Biochemist: The target is the protein component of ribonuclease P from Acidaminococcus, part of the enzyme that trims precursor tRNAs. The binder is a 94-residue minibinder.

Target sequence: MPRKNTYTQAHRVKAHEDFQKIHDKGQSVVDGYGVFYFLPSPHDHSQLGTAVGKKLGNAVLRNKIKRRMRETFRQHQYRLKKPVSIVWVARRRLAHAPFAMYETVFLRLAKKAGLL

Starting design: NEEEEKEKDERNERGAKFIVKFLREALDFDDEGIKIAEKFFKDLKKWDKNPKSKKLKKKFEKSAEAFKNFLIKVLDDEEDAEFIVNFSAPIFNQ

Here is the predicted structure of the unmutated complex.
């Protein structure tokens, strides 16, 4: 009496279609300040992971960059037209940029990704 | 059936290639890190084909933890490392 097979079959068909559609249209966008890698969110809301490599600076600087990326995402995620999971990769230029530039970069990368 | 399984294998392979490229190009993973990520995908694939196997589940969990630990080394952030592990296997989380 398990519903396992029916649920699994329907789930696989939906996941297959969504994944191929994203894969075929590309899953990353880049500019001089950073990179978005993105996929559909499995939730009803968007999610952000940050990637700030050790080459960009010491722990204090890297934590500052992560805080700014997360705050920017918190402020602007409502603009995203569908729930997405994003990994935002920082490039060196972002580490030296004023906080106001984080909004510009986020929105520009999101527009390039077709997320706005 | 056999056609659906082939399509799933191809989809999983494309996803793994995308993530490996991300790890190498964006996170500067060396050959050690790539081998760990490839083991993660290999074990995930085996378990997905036999989801009731406790042995394969345990094997996958071990390789997933190894992948997470390597990401923590690279990123110095456990929350971001865990996010990227889950990001890397989206087809099994949907």
């Amino acid at each position: 009496m398990p519903r396992k097979n029916t649920y699994t079959q329907a789930h696989r068909v939906k996941a297959h279609e969504d994944f191929q559609k994203i894969h075929d249209k590309g899953q990353s966008v880049v500019d001089g300040y950073g990179v978005f890698y993105f996929l559909p969110s499995p939730h009803d809301h968007s999610q952000l992971g940050t990637a700030v490599g050790k080459k960009l600076g010491n722990a204090v600087l890297r934590n500052k960059i992560k805080r700014r990326m997360r705050e920017t995402f918190r402020q602007h995620q409502y603009r995203l037209k569908k729930p997405v999971s994003i990994v935002w990769v920082a490039r060196r230029r972002l580490a030296h940029a004023p906080f106001a530039m984080y909004e510009t970069v986020f929105l520009r990368l999101a527009k390039k990704a077709g997320l706005l | 059936n056999e056609e659906e399984e082939k399509e799933k294998d191809e989809r999983n392979e494309r996803g793994a290639k995308f993530i490996v490229k991300f790890l190498r190009e964006a996170l500067d993973f060396d050959d050690e890190g790539i081998k760990i990520a490839e083991k993660f995908f290999k074990d995930l694939k085996k378990w997905d084909k036999n989801p009731k196997s406790k042995k394969l589940k345990k094997k996958f969990e071990k390789s997933a933890e190894a992948f997470k630990n390597f990401l923590i080394k690279v990123l110095d952030d456990e929350e971001d490392a865990e996010f990227i592990v889950n990001f890397s296997a989206p087809i099994f989380n949907q």

Where does it sit?

Structural biologist: Against the target's strands around Tyr37, Thr50 and Val87, and beside a basic stretch that includes Lys54, Arg62, Lys66 and Arg70. The binder mainly presents helices 1 and 4 and the loop before helix 4. Every structure and binding effect we discuss is computed, not measured.

Biochemist: We'll compare each variant with the incumbent, the best design so far. D77Y replaces a binder loop aspartate that forms salt bridges with target Lys66 and Arg70. Does binding improve?

Structural biologist: No, predicted binding declines sharply. Tyr77 packs on Arg70, but the salt bridges are gone. A neutral ring is probably a poor substitute for a carboxylate between these positive charges.

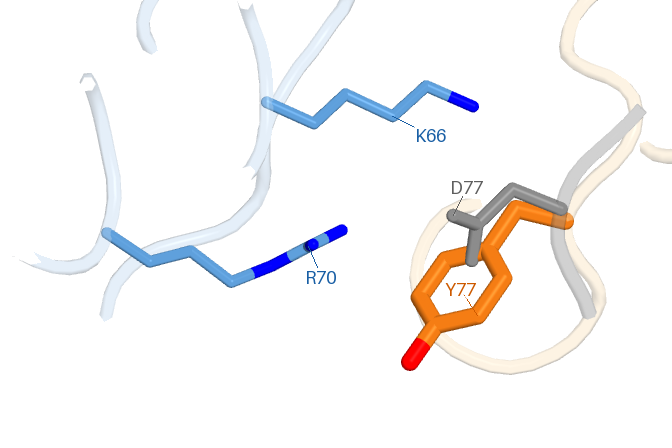
D77Y beside target Lys66 and Arg70, with the old side chain gray, the new one orange and target residues blue. In every panel, a dashed line is a polar contact in that particular model; the text goes by what most predictions agree on, which may be fewer bonds.

Biochemist: Binder Phe87, in helix 4, lies against target Tyr37, Phe38, Leu39, Ser85 and Val87. What is the effect of F87Y?

Structural biologist: Strongly negative, in the prediction. Tyr87 keeps only Leu39 and Val87. This largely hydrophobic surface seems to lack room or a partner for the added hydroxyl.

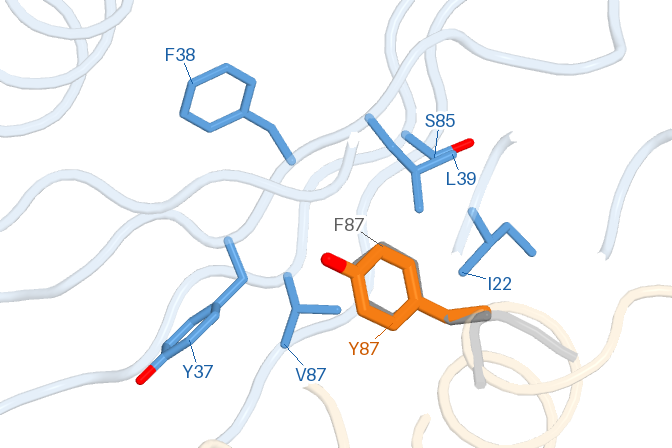
F87Y, with the old binder laid onto the new pose, among target Tyr37, Phe38, Leu39, Ser85 and Val87.

Biochemist: In R14Q+F18M+F83Q, binder Arg14 grazes target His23, Phe18 rests on target Gln27 and Tyr37, and Phe83 covers target Gln47, Leu48, Gly49 and Val87. Should I expect binding to change?

Structural biologist: Expect a change for the worse. The binder shifts, Gln14 and Met18 find no lasting contact, and Gln83 only brushes target Leu48 and Gly49. Lost aromatic packing is a likely cause, though the mutations can't be separated.

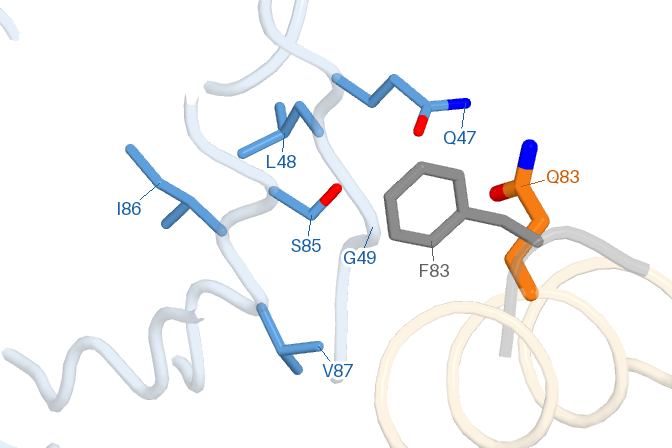
F83Q near target Gln47, Leu48, Gly49 and Val87.

Biochemist: Binder Asp80, in helix 4, hydrogen-bonds to the side chain and backbone of target Thr50 and pairs with target Arg70. Is D80Y an improvement?

Structural biologist: No, modelled binding falls steeply. Tyr80 packs on target Gly49 and Thr50 and keeps the backbone bond, but loses the side-chain bond and salt bridge. The binder moves, breaking contacts with target Ala51, Lys54 and Lys55. The ring is probably too bulky here.

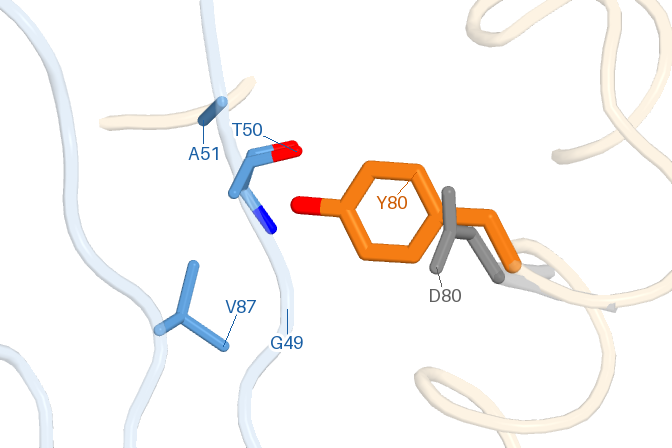
D80Y, with the old binder laid onto the new pose, beside target Gly49, Thr50 and Ala51.

Biochemist: F18L+D77Q+F83I replaces both rings on the target's strands that we changed together earlier, plus the aspartate paired with target Lys66 and Arg70. The effect?

Structural biologist: Predicted to be strongly negative. In a shifted pose, Leu18 and Gln77 hardly reach their former partners, and Ile83 packs only on target Gly49. Smaller hydrophobes apparently cover less than the rings did, but the lost charge could matter too.

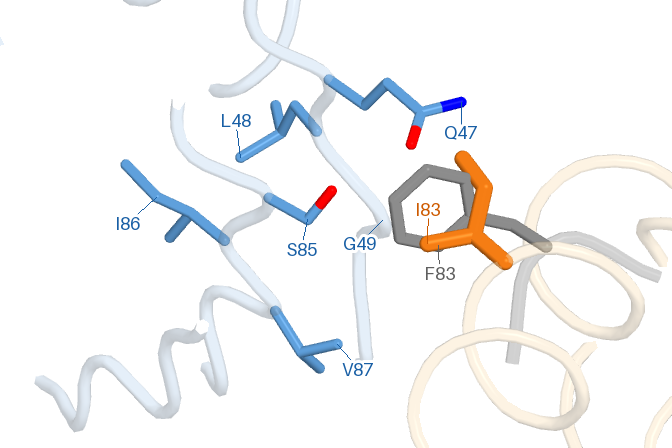
F83I near target Gln47, Leu48, Gly49 and Val87.

Biochemist: D80N keeps the shape of the binder residue touching target Thr50 and Arg70 but removes its charge. Does that leave binding intact?

Structural biologist: No, the model has it weakening. Asn80 preserves the Thr50 hydrogen bonds, but the binder moves, and both position 80 and binder Asp77 lose their salt bridges to Arg70. That combined loss may explain the decline in this background.

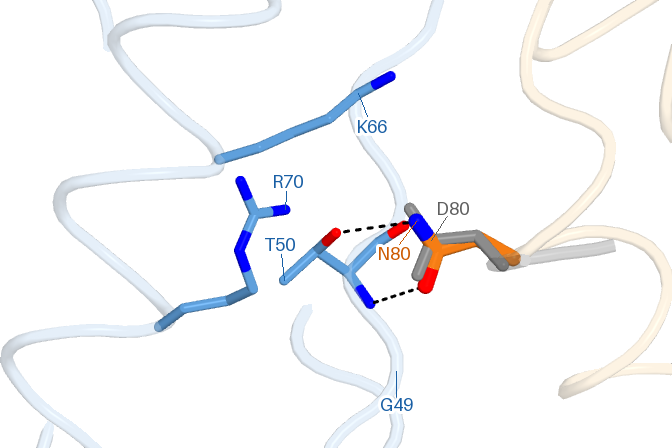
D80N with target Thr50, Lys66 and Arg70.

Biochemist: Binder Ala26, in helix 1, packs against target Tyr37. Does A26S bind better?

Structural biologist: Yes, predicted binding improves, and this becomes the incumbent. The pose adjusts, and Ser26 hydrogen-bonds to Tyr37 while packing on it and target Val89. A small hydroxyl probably adds a polar link without crowding the interface.

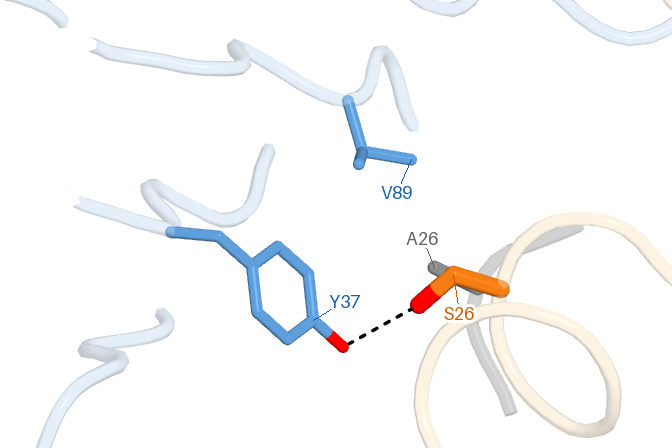
A26S beside target Tyr37 and Val89.

Biochemist: On that design, consider N86Y+I91M+N93H. Binder Asn86 skims target Thr6, Tyr7 and Ala10, Ile91 packs on target Leu39, and Asn93 just reaches target His11. What is the effect?

Structural biologist: Neutral, as computed, so the incumbent stays. With the binder repositioned, Tyr86 hydrogen-bonds to target His43 and Gln47. Met91 keeps Leu39, adds target Gly26 and makes a backbone hydrogen bond to target His23, while His93 has no stable partner. Extra contacts need not bring a predicted gain.

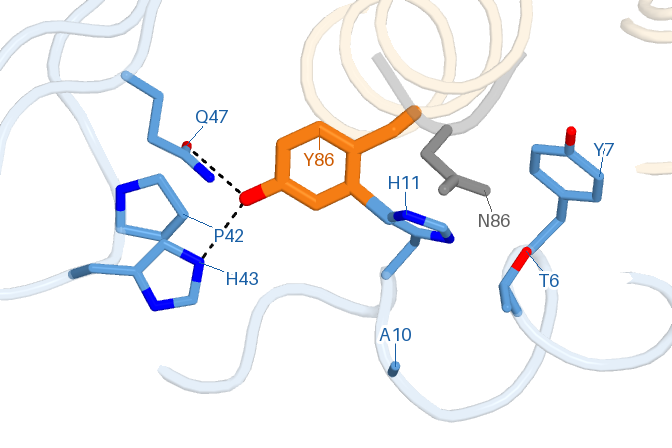
N86Y among target Thr6, Tyr7, Ala10, His43 and Gln47.

Biochemist: Binder Phe22, in helix 1, sits on target Tyr37 and Val87. Should F22M change binding?

Structural biologist: It should, for the better, according to the model, and it joins Ser26 in the incumbent. Met22 keeps both partners, and binder Phe18 now also reaches target Leu39. The flexible methionine may let neighbouring side chains settle more closely.

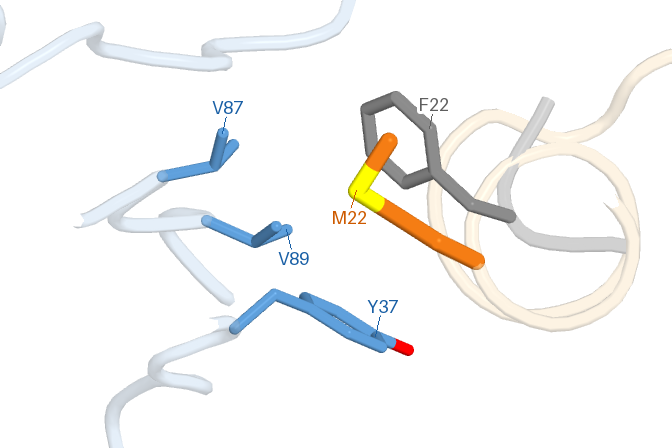
F22M against target Tyr37, Val87 and Val89.

Biochemist: In L44F+D76F+V85A, binder Leu44 has no persistent target contact, Asp76 forms a salt bridge with target Arg62, and Val85 packs on target Tyr7. Has binding improved?

Structural biologist: No, it is predicted to be much weaker. Phe76 lies against target Lys54 and Arg62 without the salt bridge, and neither Phe44 nor Ala85 holds onto the target. Binder Lys73 also loses its backbone bond to Lys54. Loop crowding, lost Tyr7 packing or strain within the binder could each contribute.

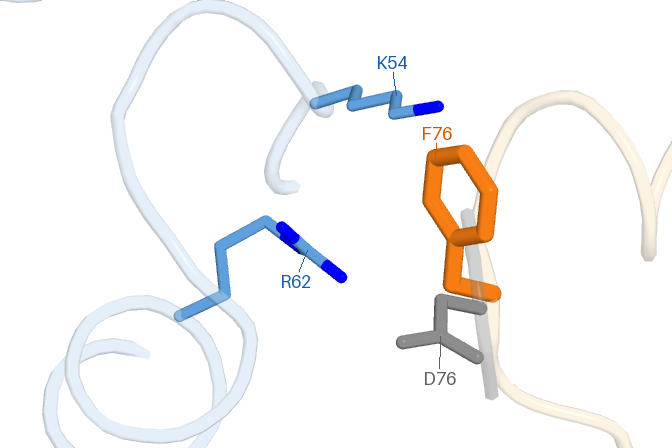
D76F beside target Lys54 and Arg62.

Biochemist: What is the effect of D80N now, with binder Ser26 and Met22 in place? Asp80 still engages target Thr50 and Arg70.

Structural biologist: Neutral in this prediction, and it isn't kept. Asn80 again holds Thr50 and gives up Arg70, but this time the pose stays put. How much the charge matters seems to depend on the rest of the binder.

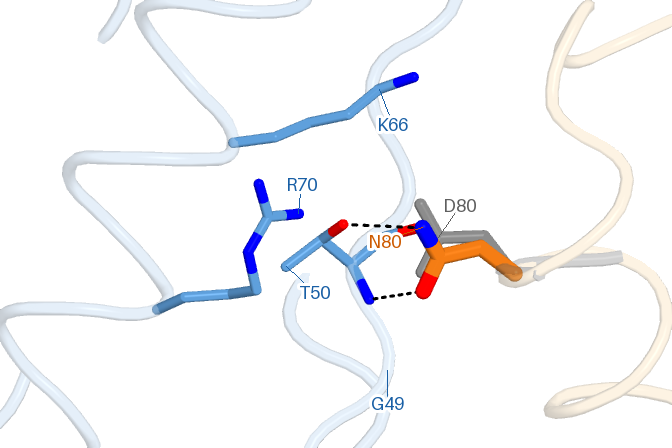
D80N in the Ser26 and Met22 background, with target Thr50 and Arg70.

Biochemist: For N12S+E25D+D76G, binder Asn12 has no regular partner, Glu25 grazes target Tyr37, and Asp76 pairs with target Arg62. Is binding left intact?

Structural biologist: Yes, computed binding is about level, so the incumbent stands. The new residues touch the target only lightly. Binder Val74 gains a backbone hydrogen bond with target Lys54, while binder Asp80 loosens on target Thr50. The Arg62 salt bridge looks dispensable here, so its loss alone is unlikely to explain the variant containing Phe76.

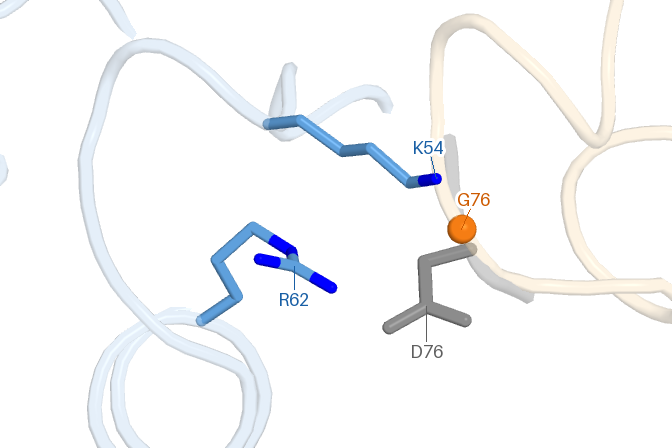
D76G beside target Lys54 and Arg62.

Biochemist: M22F+D80N+N93L changes binder Met22, on target Tyr37 and Val87; Asp80, on target Thr50 and Arg70; and Asn93, which skims target Ala10 through Val13. Any improvement?

Structural biologist: No, predicted binding declines. The pose shifts, Phe22 keeps the same partners, Asn80 loses Arg70, and Leu93 merely brushes target His11. Binder Phe18 loses target Leu39, reversing what Met22 brought. That fits a preference for methionine, without isolating it.

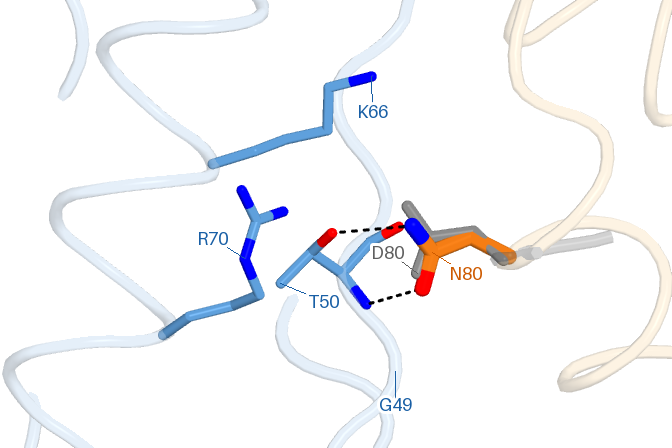
D80N, within M22F+D80N+N93L, near target Thr50 and Arg70.

Biochemist: Binder Phe18 now packs on target Gly26, Gln27, Tyr37 and Leu39. What does F18M do alone?

Structural biologist: Its modelled effect is negative. Met18 keeps all but Gly26, yet the binder shifts and its Asp80 loses the bond to target Thr50's backbone. A broad, rigid ring probably braces this spot better, consistent with the earlier variants that removed it.

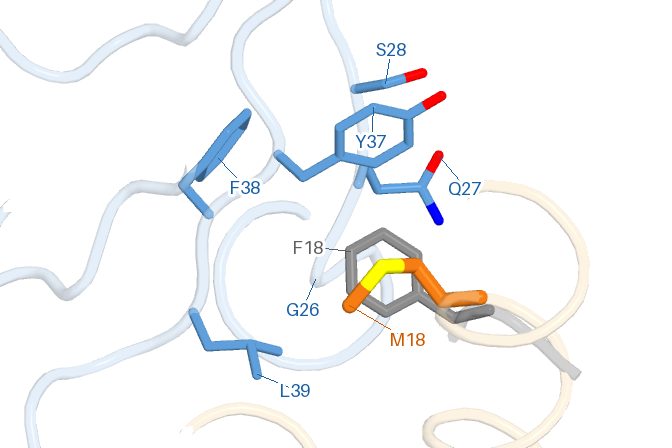
F18M among target Gly26, Gln27, Tyr37 and Leu39.

Biochemist: D80N+P90N+I91V lies entirely in binder helix 4. Asp80 holds target Thr50 and Arg70, Pro90 grazes target Ala10, and Ile91 rests on target Leu39. Should I expect a change?

Structural biologist: Yes, a predicted change for the better, and all three mutations enter the incumbent. Asn80 keeps Thr50 without the salt bridge, Asn90 packs on target Pro42, and Val91 stays on Leu39. D80N alone was neutral on this background, so the gain probably involves the other two. Removing proline might relax the helix end, but neither mutation is isolated.

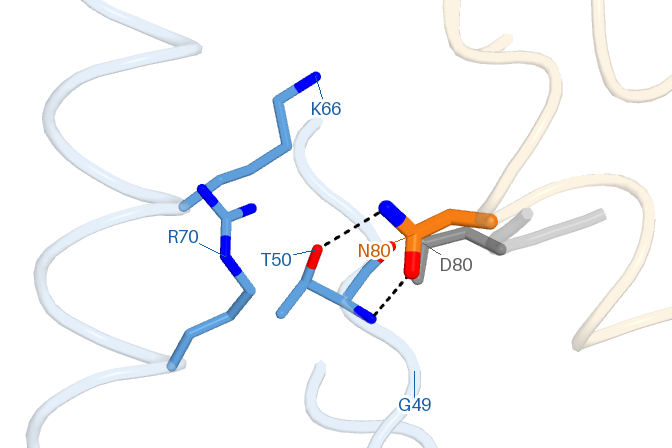
D80N, within D80N+P90N+I91V, near target Thr50 and Arg70.

Biochemist: Binder Phe60, in helix 3, packs on target Tyr7. Does F60Y improve binding?

Structural biologist: No, predicted binding is on a par, and Phe60 stays. Tyr60 makes no steady contact, and binder Trp47, Asp48 and Ala64 lose their packing on target Thr8, His11 and Tyr7, respectively. Those contacts near the target's N-terminus may contribute little.

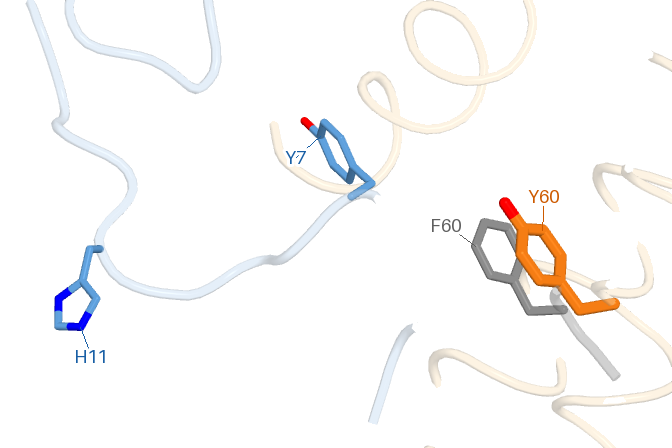
F60Y near target Tyr7 and His11.

Biochemist: And the effect of V91L, where binder Val91 touches target Leu39?

Structural biologist: Negative, by prediction. Leu91 still touches Leu39, but binder Phe18 loses that residue, Met22 loses target Val87, and Trp47 loses target Thr8. Leucine's shape may disturb nearby packing. Size alone is an unlikely explanation, since isoleucine and methionine were accommodated earlier.

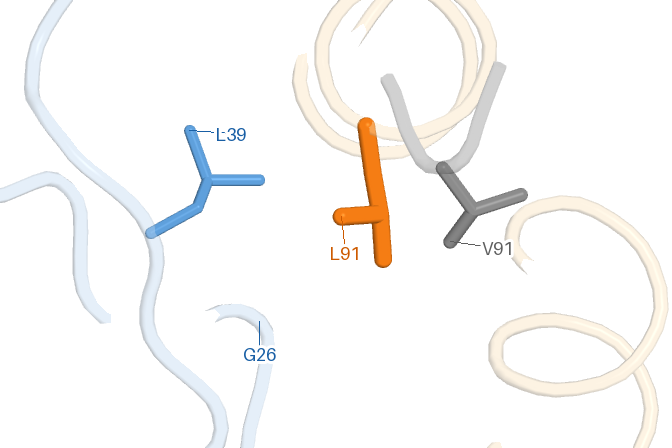
V91L beside target Gly26 and Leu39.

Biochemist: Which design comes out best overall?

Structural biologist: The one carrying F22M+A26S+D80N+P90N+I91V. It is predicted to bind far better than the start, with a confidently modelled interface.

Final design: NEEEEKEKDERNERGAKFIVKMLRESLDFDDEGIKIAEKFFKDLKKWDKNPKSKKLKKKFEKSAEAFKNFLIKVLDDEENAEFIVNFSANVFNQ

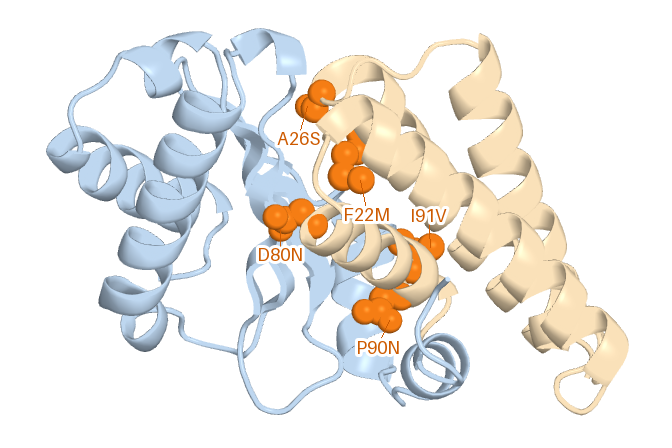
The final complex, with the target pale blue, the binder pale orange and side chains that differ from the start as orange spheres.

Biochemist: So what does this target want from a binder?

Structural biologist: The predictions favor close hydrophobic packing on its strands around Tyr37, Leu39, Gly49 and Val87. On the binder, that means phenylalanine at 18 and 87, and probably at 83, which was only changed in combinations. Position 22 prefers flexible methionine, and 26 a small serine that hydrogen-bonds to target Tyr37. Asn90 with Val91 suits the end of helix 4.

On the basic side, they favor binder Asp77 facing target Lys66, and a compact hydrogen-bonding residue at 80 for target Thr50: aspartate, or asparagine in the later background. The charge at binder position 76 and the packing of Phe60 seem more negotiable. They argue against tyrosine at binder positions 77, 80 and 87, methionine at 18, and leucine at 91.